The target is a single-stranded DNA-binding protein from a Bacteroidales bacterium.

Target sequence: MEQINKIELLGTVGSVRLQNVADKRMAKFTMVTNRAYKNKEGAPVIETQWHNVTAFEGKNVQDLDRIEKGRAVHVWGRLQVQHYTGLDGSDRTAVDIICNRLDLIRQGEEIQYEM

Starting binder sequence: DEEFNLAKALAAGKRPISLQDLEKLYRQVGGISAEEFERMKREVEAGDLETLQRLFDILTRAYARAQ

This is the structural model for those sequences.
Amino acid sequence: MEQINKIELLGTVGSVRLQNVADKRMAKFTMVTNRAYKNKEGAPVIETQWHNVTAFEGKNVQDLDRIEKGRAVHVWGRLQVQHYTGLDGSDRTAVDIICNRLDLIRQGEEIQYEM
Amino acid sequence: DEEFNLAKALAAGKRPISLQDLEKLYRQVGGISAEEFERMKREVEAGDLETLQRLFDILTRAYARAQ
């Protein structure tokens, strides 16, 4: 049976670090997504969720230097969950999105300002 | 009565952003007329989640311009 591990995020870049790993460029960045919903009390609210994204340079993942704070991005990838023991002996979990396609949405703030 | 800090709220990510938070943000950054804000606020209070999303987008963009 074919297995599926697919994540799709559309949101805004927070922090970014560029680095090289084994002759490939890589970006590690955070991004935030938001969702409007009604809470238990029926009040309309916005939920925000931060995501850690790792993007290795490749066919559908290019222009890493253009990933910057405030940039709107569309990410397709897979979920990676790593369970490990911290230095203090505690059980820890890291959750990452391994990006396989990255679209840098045009700088909406700049384009919108021209209207 | 405290100022709403959008950057801090997004960084924390621990509680949902309320309409009251957005009203505080509106007072800081504007972006639309007071009449339009009050109309959208009433639509959100009536349960219009698309209007909530639009209002959040408007105020977030106004916040970014103020930076």

All structures and binding effects described here are computed, not measured.

## Candidate 1

Mutating isoleucine 17 to glutamate and leucine 49 to isoleucine is predicted to be strongly destabilizing for binding. In the starting binder, loop residue Ile17 forms a backbone hydrogen bond with target Ile46, and Leu49 in helix 4 packs against target Ala36, Tyr37 and Pro44. The variant has no reliable bound pose, and the two effects cannot be separated.

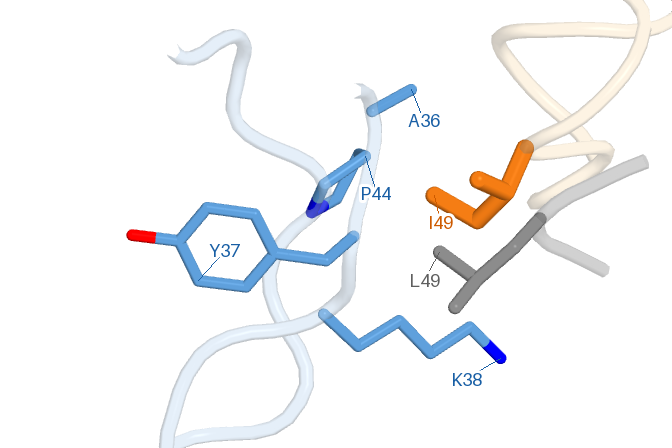
Leucine 49 to isoleucine beside target Ala36, Tyr37, Lys38 and Pro44, with the old side chain gray, the new one orange and target residues blue. In every panel, a dashed line is a polar contact in that particular model; the text counts only contacts that most of the models share.

## Candidate 2

For the alanine 11 to glycine variant, predicted affinity holds steady. Ala11 in helix 1 only grazes target Trp50, so its methyl group probably contributes little. Glycine makes no stable contact, and the binder shifts, bringing its Arg54 and Arg61 against target Glu110 and Ile111. The starting design remains the running best.

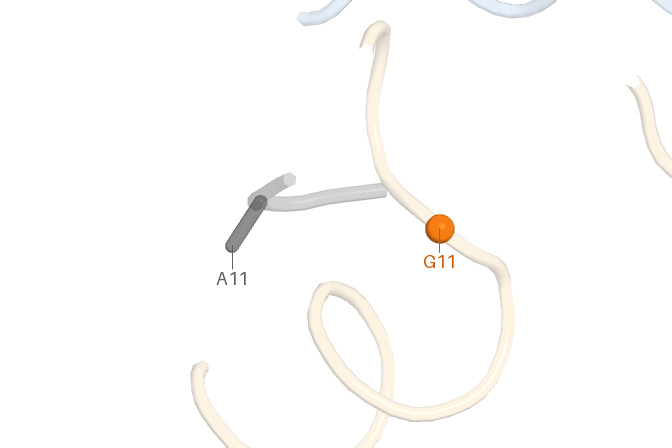
Alanine 11 to glycine, with the old binder overlaid on the new pose and no target residue near enough to draw.

## Candidate 3

If leucine 10 to phenylalanine is tested, it is expected to come out level with the running best. Leu10 in helix 1 packs against target Thr48 and hydrogen-bonds through its backbone to Trp50. Phenylalanine loses both interactions as the pose moves. A new contact between binder Leu49 and target Lys38 may compensate. The mutation is not kept.

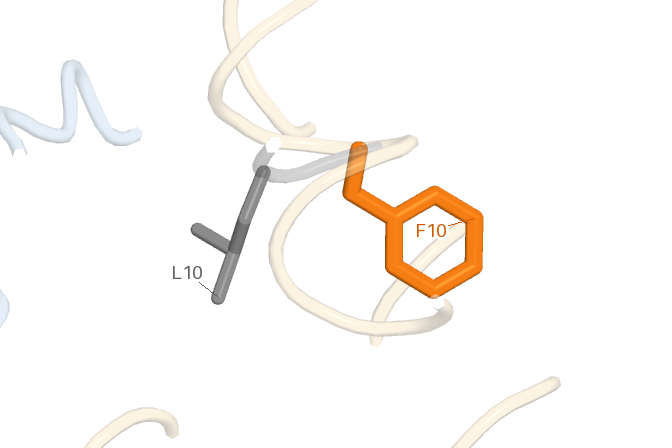
Leucine 10 to phenylalanine, with the old binder overlaid on the new pose and no target residue within drawing range.

## Candidate 4

With alanine 11 to glutamate and glycine 13 to proline, predicted affinity rises above the running best. Glu11 only brushes target Trp50 and Lys69. In the binder's loop, Gly13 scarcely reaches target Thr48, whereas Pro13 packs against Thr48 and Trp50. Proline offers a nonpolar ring and may stiffen the loop, although its contribution is not isolated. Binder Leu49 and Glu50 also gain contacts with target Lys38 and Met115, respectively. Both mutations are carried forward.

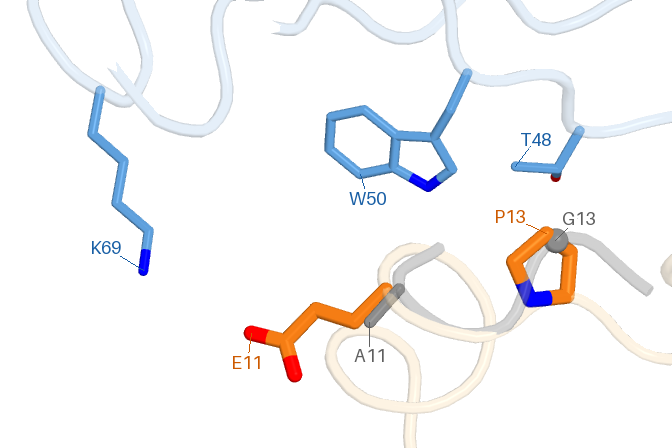
Glycine 13 to proline and alanine 11 to glutamate, with target Thr48, Trp50 and Lys69.

## Candidate 5

The isoleucine 17 to proline variant is modelled to associate far less readily than the running best. No dependable pose emerges. Proline lacks an amide hydrogen and restricts the backbone, either of which could disrupt the main-chain pairing of Ile17 with target Ile46.

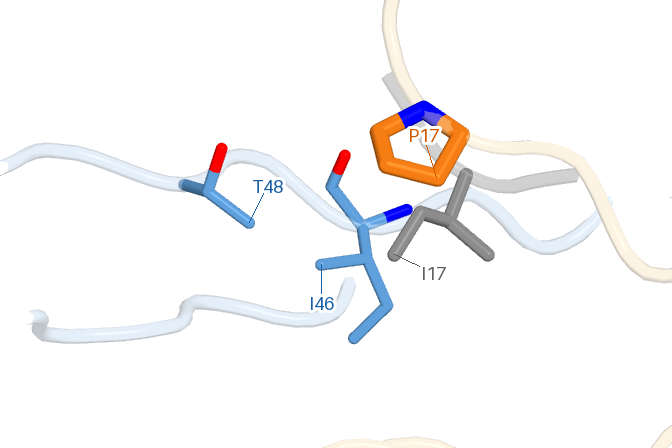
Isoleucine 17 to proline, with target Ile46 and Thr48.

## Candidate 6

Mutating serine 18 to proline is predicted to destabilize binding severely. Binder Ser18 makes only slight contact with target Val45, yet the variant cannot be placed with confidence. So small a contact does not explain the loss; proline may distort the loop next to Ile17.

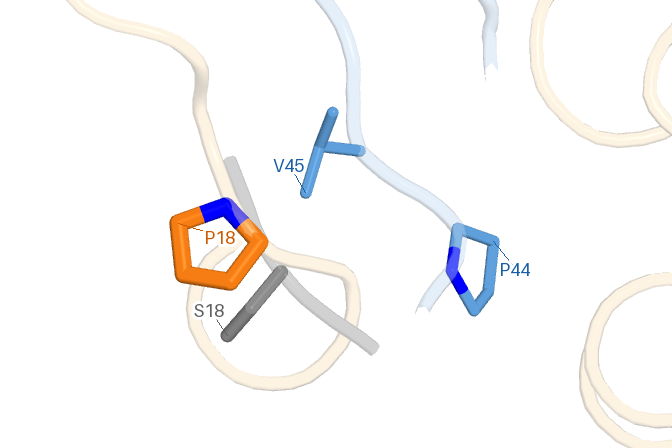
Serine 18 to proline, with target Pro44 and Val45.

## Candidate 7

For the variant combining proline 16 to threonine and glutamate 50 to arginine, computed affinity declines. Loop residue Pro16 rests on target Val45, whereas threonine only skims Tyr37, Val45 and Ile46. Arg50 gives up the contact of Glu50 with target Met115. Binder Arg15 gains a backbone hydrogen bond with target Thr48, but Pro13 leaves Thr48 and Trp50, suggesting an unfavorable loop rearrangement.

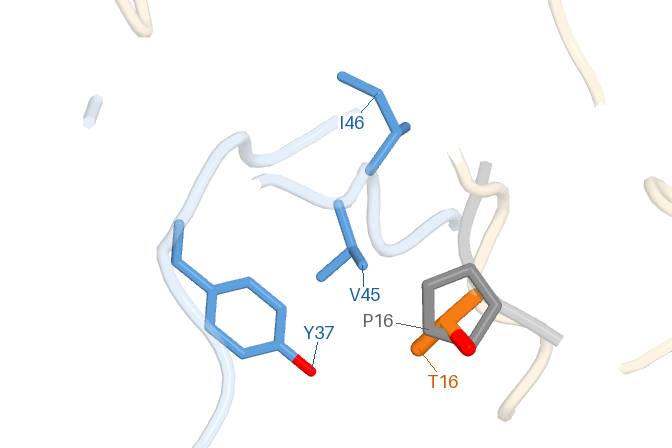
Proline 16 to threonine, with target Tyr37, Val45 and Ile46.

## Candidate 8

If isoleucine 17 to valine is tested, it is expected to fall behind the running best. The backbone hydrogen bond with target Ile46 survives, but the pose shifts and binder Pro13 loses Thr48 and Trp50. Binder Gln53 gains a hydrogen bond to target Asn34, and Phe56 reaches Thr48, apparently without making up the loss. Isoleucine's extra carbon may help position the loop.

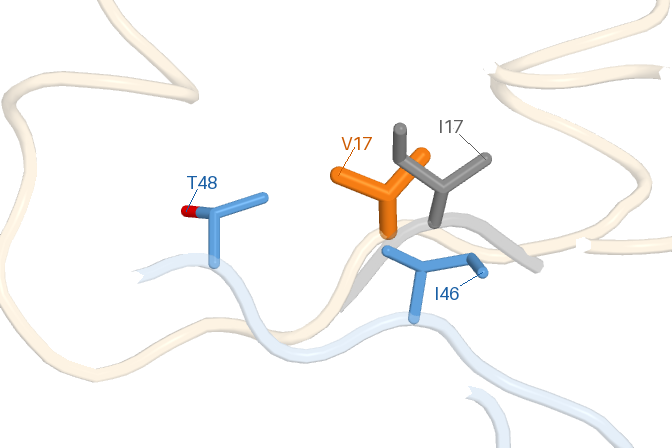
Isoleucine 17 to valine, with target Ile46 and Thr48.

## Candidate 9

With leucine 10 to phenylalanine, now in the binder carrying Glu11 and Pro13, predicted affinity sinks below the running best. Phe10 keeps the backbone hydrogen bond to target Trp50 and packs against Val32 and Trp50 instead of Thr48. The pose shifts, with the same gains at binder Gln53 and Phe56 and losses at Pro13 as in candidate 8. The bulky ring may be costly here because there is now Pro13 packing to displace.

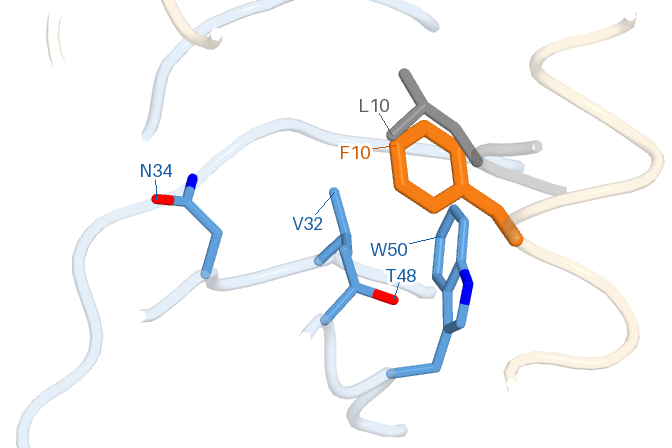
Leucine 10 to phenylalanine, with target Val32, Asn34, Thr48 and Trp50.

## Candidate 10

The variant carrying lysine 8 to glutamate and glutamine 53 to methionine is modelled to associate more readily than the running best. Binder position 8 makes no lasting target contact with either residue. In helix 4, Gln53 hydrogen-bonds to the backbone of target Asn34 and Ala36 and packs against Tyr113; Met53 instead packs against Asn34, Ala36 and Ile46. A flexible, nonpolar side chain plausibly suits this patch, though a role for Glu8 is not excluded. Binder Leu49 and Glu50 lose their contacts with target Lys38 and Met115. Both mutations are retained.

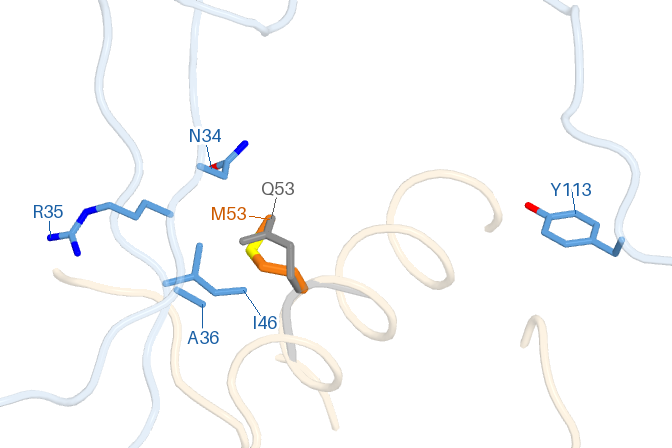
Glutamine 53 to methionine, with target Asn34, Arg35, Ala36, Ile46 and Tyr113.

## Candidate 11

Mutating proline 16 to alanine and methionine 53 to glutamine is predicted to be highly destabilizing for binding. Ala16 still packs against target Val45, but Gln53 trades Asn34, Ala36 and Ile46 for Met115. Binder Pro13 loses target Thr48, while Leu49 regains Lys38. Both a looser loop and reduced nonpolar packing may contribute.

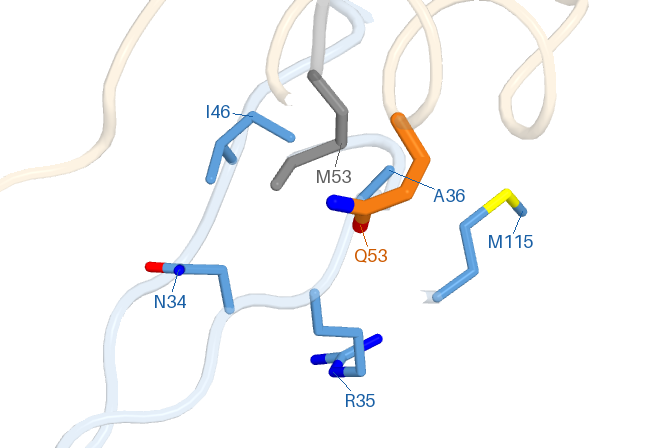
Methionine 53 to glutamine, with target Asn34, Arg35, Ala36, Ile46 and Met115.

## Candidate 12

For the proline 16 to tryptophan variant, computed affinity drops sharply. Tryptophan leaves target Val45, hydrogen-bonds to Tyr37 and packs against Tyr37 and Glu47. As in candidate 7, binder Arg15 gains backbone hydrogen bonding with target Thr48 while Pro13 loses Thr48 and Trp50. Every replacement of Pro16 disturbs Pro13, suggesting that this proline shapes the loop.

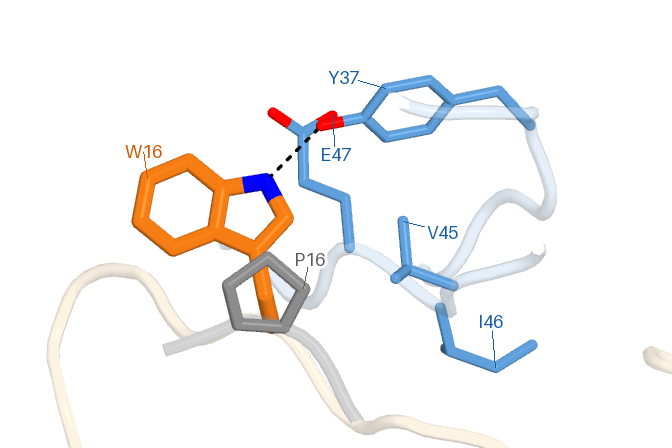
Proline 16 to tryptophan, with target Tyr37, Val45, Ile46 and Glu47.

## Candidate 13

If leucine 10 to isoleucine is tested, it is expected to come out ahead of the running best. Ile10 preserves the packing against target Thr48 and the backbone hydrogen bond to Trp50, and adds Val32. Binder Met53 also reaches target Met115. Unlike phenylalanine, this compact, branched residue appears to reach Val32 without displacing Pro13. The mutation is carried forward.

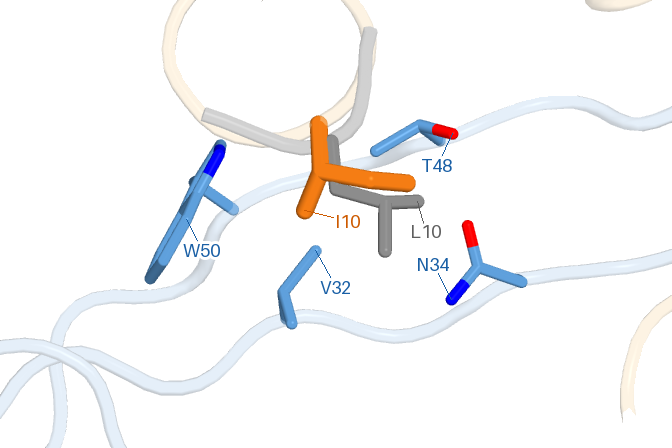
Leucine 10 to isoleucine, with target Val32, Asn34, Thr48 and Trp50.

## Candidate 14

With proline 13 to tyrosine and isoleucine 17 to histidine, predicted affinity falls far below the running best. Tyr13 only grazes target Thr48 and Trp50, where proline packs. His17 keeps the backbone hydrogen bond with target Ile46, but the pose shifts: binder Ile10 loses Thr48 and its hydrogen bond to Trp50, and Met53 loses Met115. Either aromatic ring could be unseating the loop.

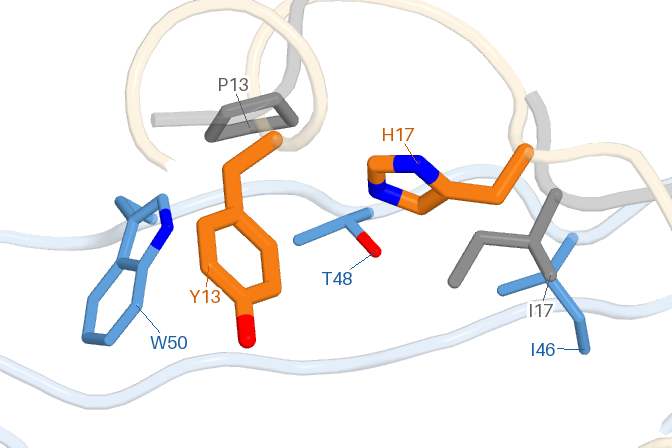
Isoleucine 17 to histidine and proline 13 to tyrosine, with target Ile46, Thr48 and Trp50.

## Candidate 15

The phenylalanine 56 to alanine variant is modelled to associate much less readily than the running best. Both helix 4 residues contact target Asn34 and Ile46, but alanine offers far less surface. Binder Ile10, Pro13 and Met53 lose target Thr48, Trp50 and Ile46, respectively. New contacts form from binder Ile10 to Trp50, Leu49 to Lys38 and Thr60 to Asn34, but seemingly cannot replace a ring that supports the surrounding packing.

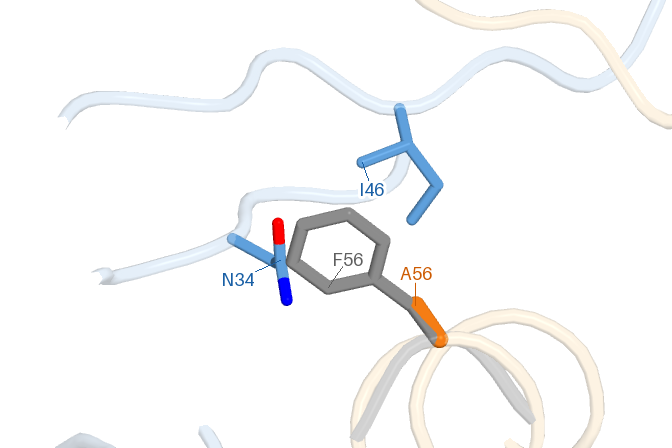
Phenylalanine 56 to alanine, with target Asn34 and Ile46 and the old binder overlaid on the new pose.

## Candidate 16

Mutating glutamate 50 to serine is predicted to be neutral for binding. Glu50 in helix 4 lies against target Met115 in the running best. The shorter serine loses this contact, as does binder Met53, suggesting that Met115 is peripheral. The mutation is not kept.

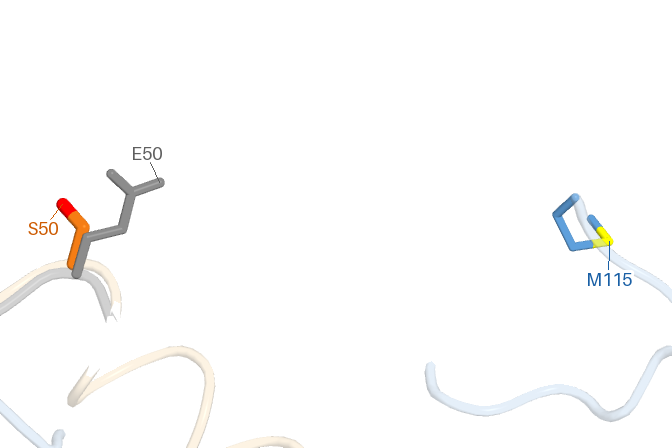
Glutamate 50 to serine, with target Met115.

## Final design and target preferences

The best design overall is candidate 13, which carries Glu8, Ile10, Glu11, Pro13 and Met53. It is predicted to bind far better than the starting design, with a confidently modelled interface.

Final binder sequence: DEEFNLAEAIEAPKRPISLQDLEKLYRQVGGISAEEFERMKREVEAGDLETLMRLFDILTRAYARAQ

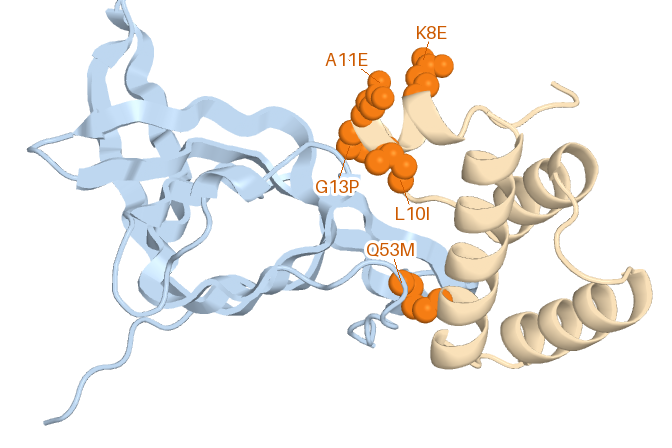
The final complex, with the target pale blue, the binder pale orange and side chains that differ from the start as orange spheres.

The predictions favor nonpolar packing across the target's strands, together with backbone hydrogen bonds to Ile46 and Trp50. Binder position 10 does best with isoleucine against target Val32 and Thr48. The following loop favors proline at 13 against Thr48 and Trp50, proline at 16 against Val45, and isoleucine at 17, paired with Ile46.

In helix 4, the predictions favor methionine at 53 and a large ring at 56 over target Asn34 and Ile46. Binder Val44, Leu49 and Leu52 pack around target Pro44, though none is varied alone. Position 50 tolerates serine, and position 8 makes no steady contact.

The changes to avoid are proline at binder position 17 or 18, replacement of Pro16 or Ile17, phenylalanine at 10 alongside Pro13, and alanine at 56. In these predictions, new hydrogen bonds do not make up for dislodging Pro13 from the target.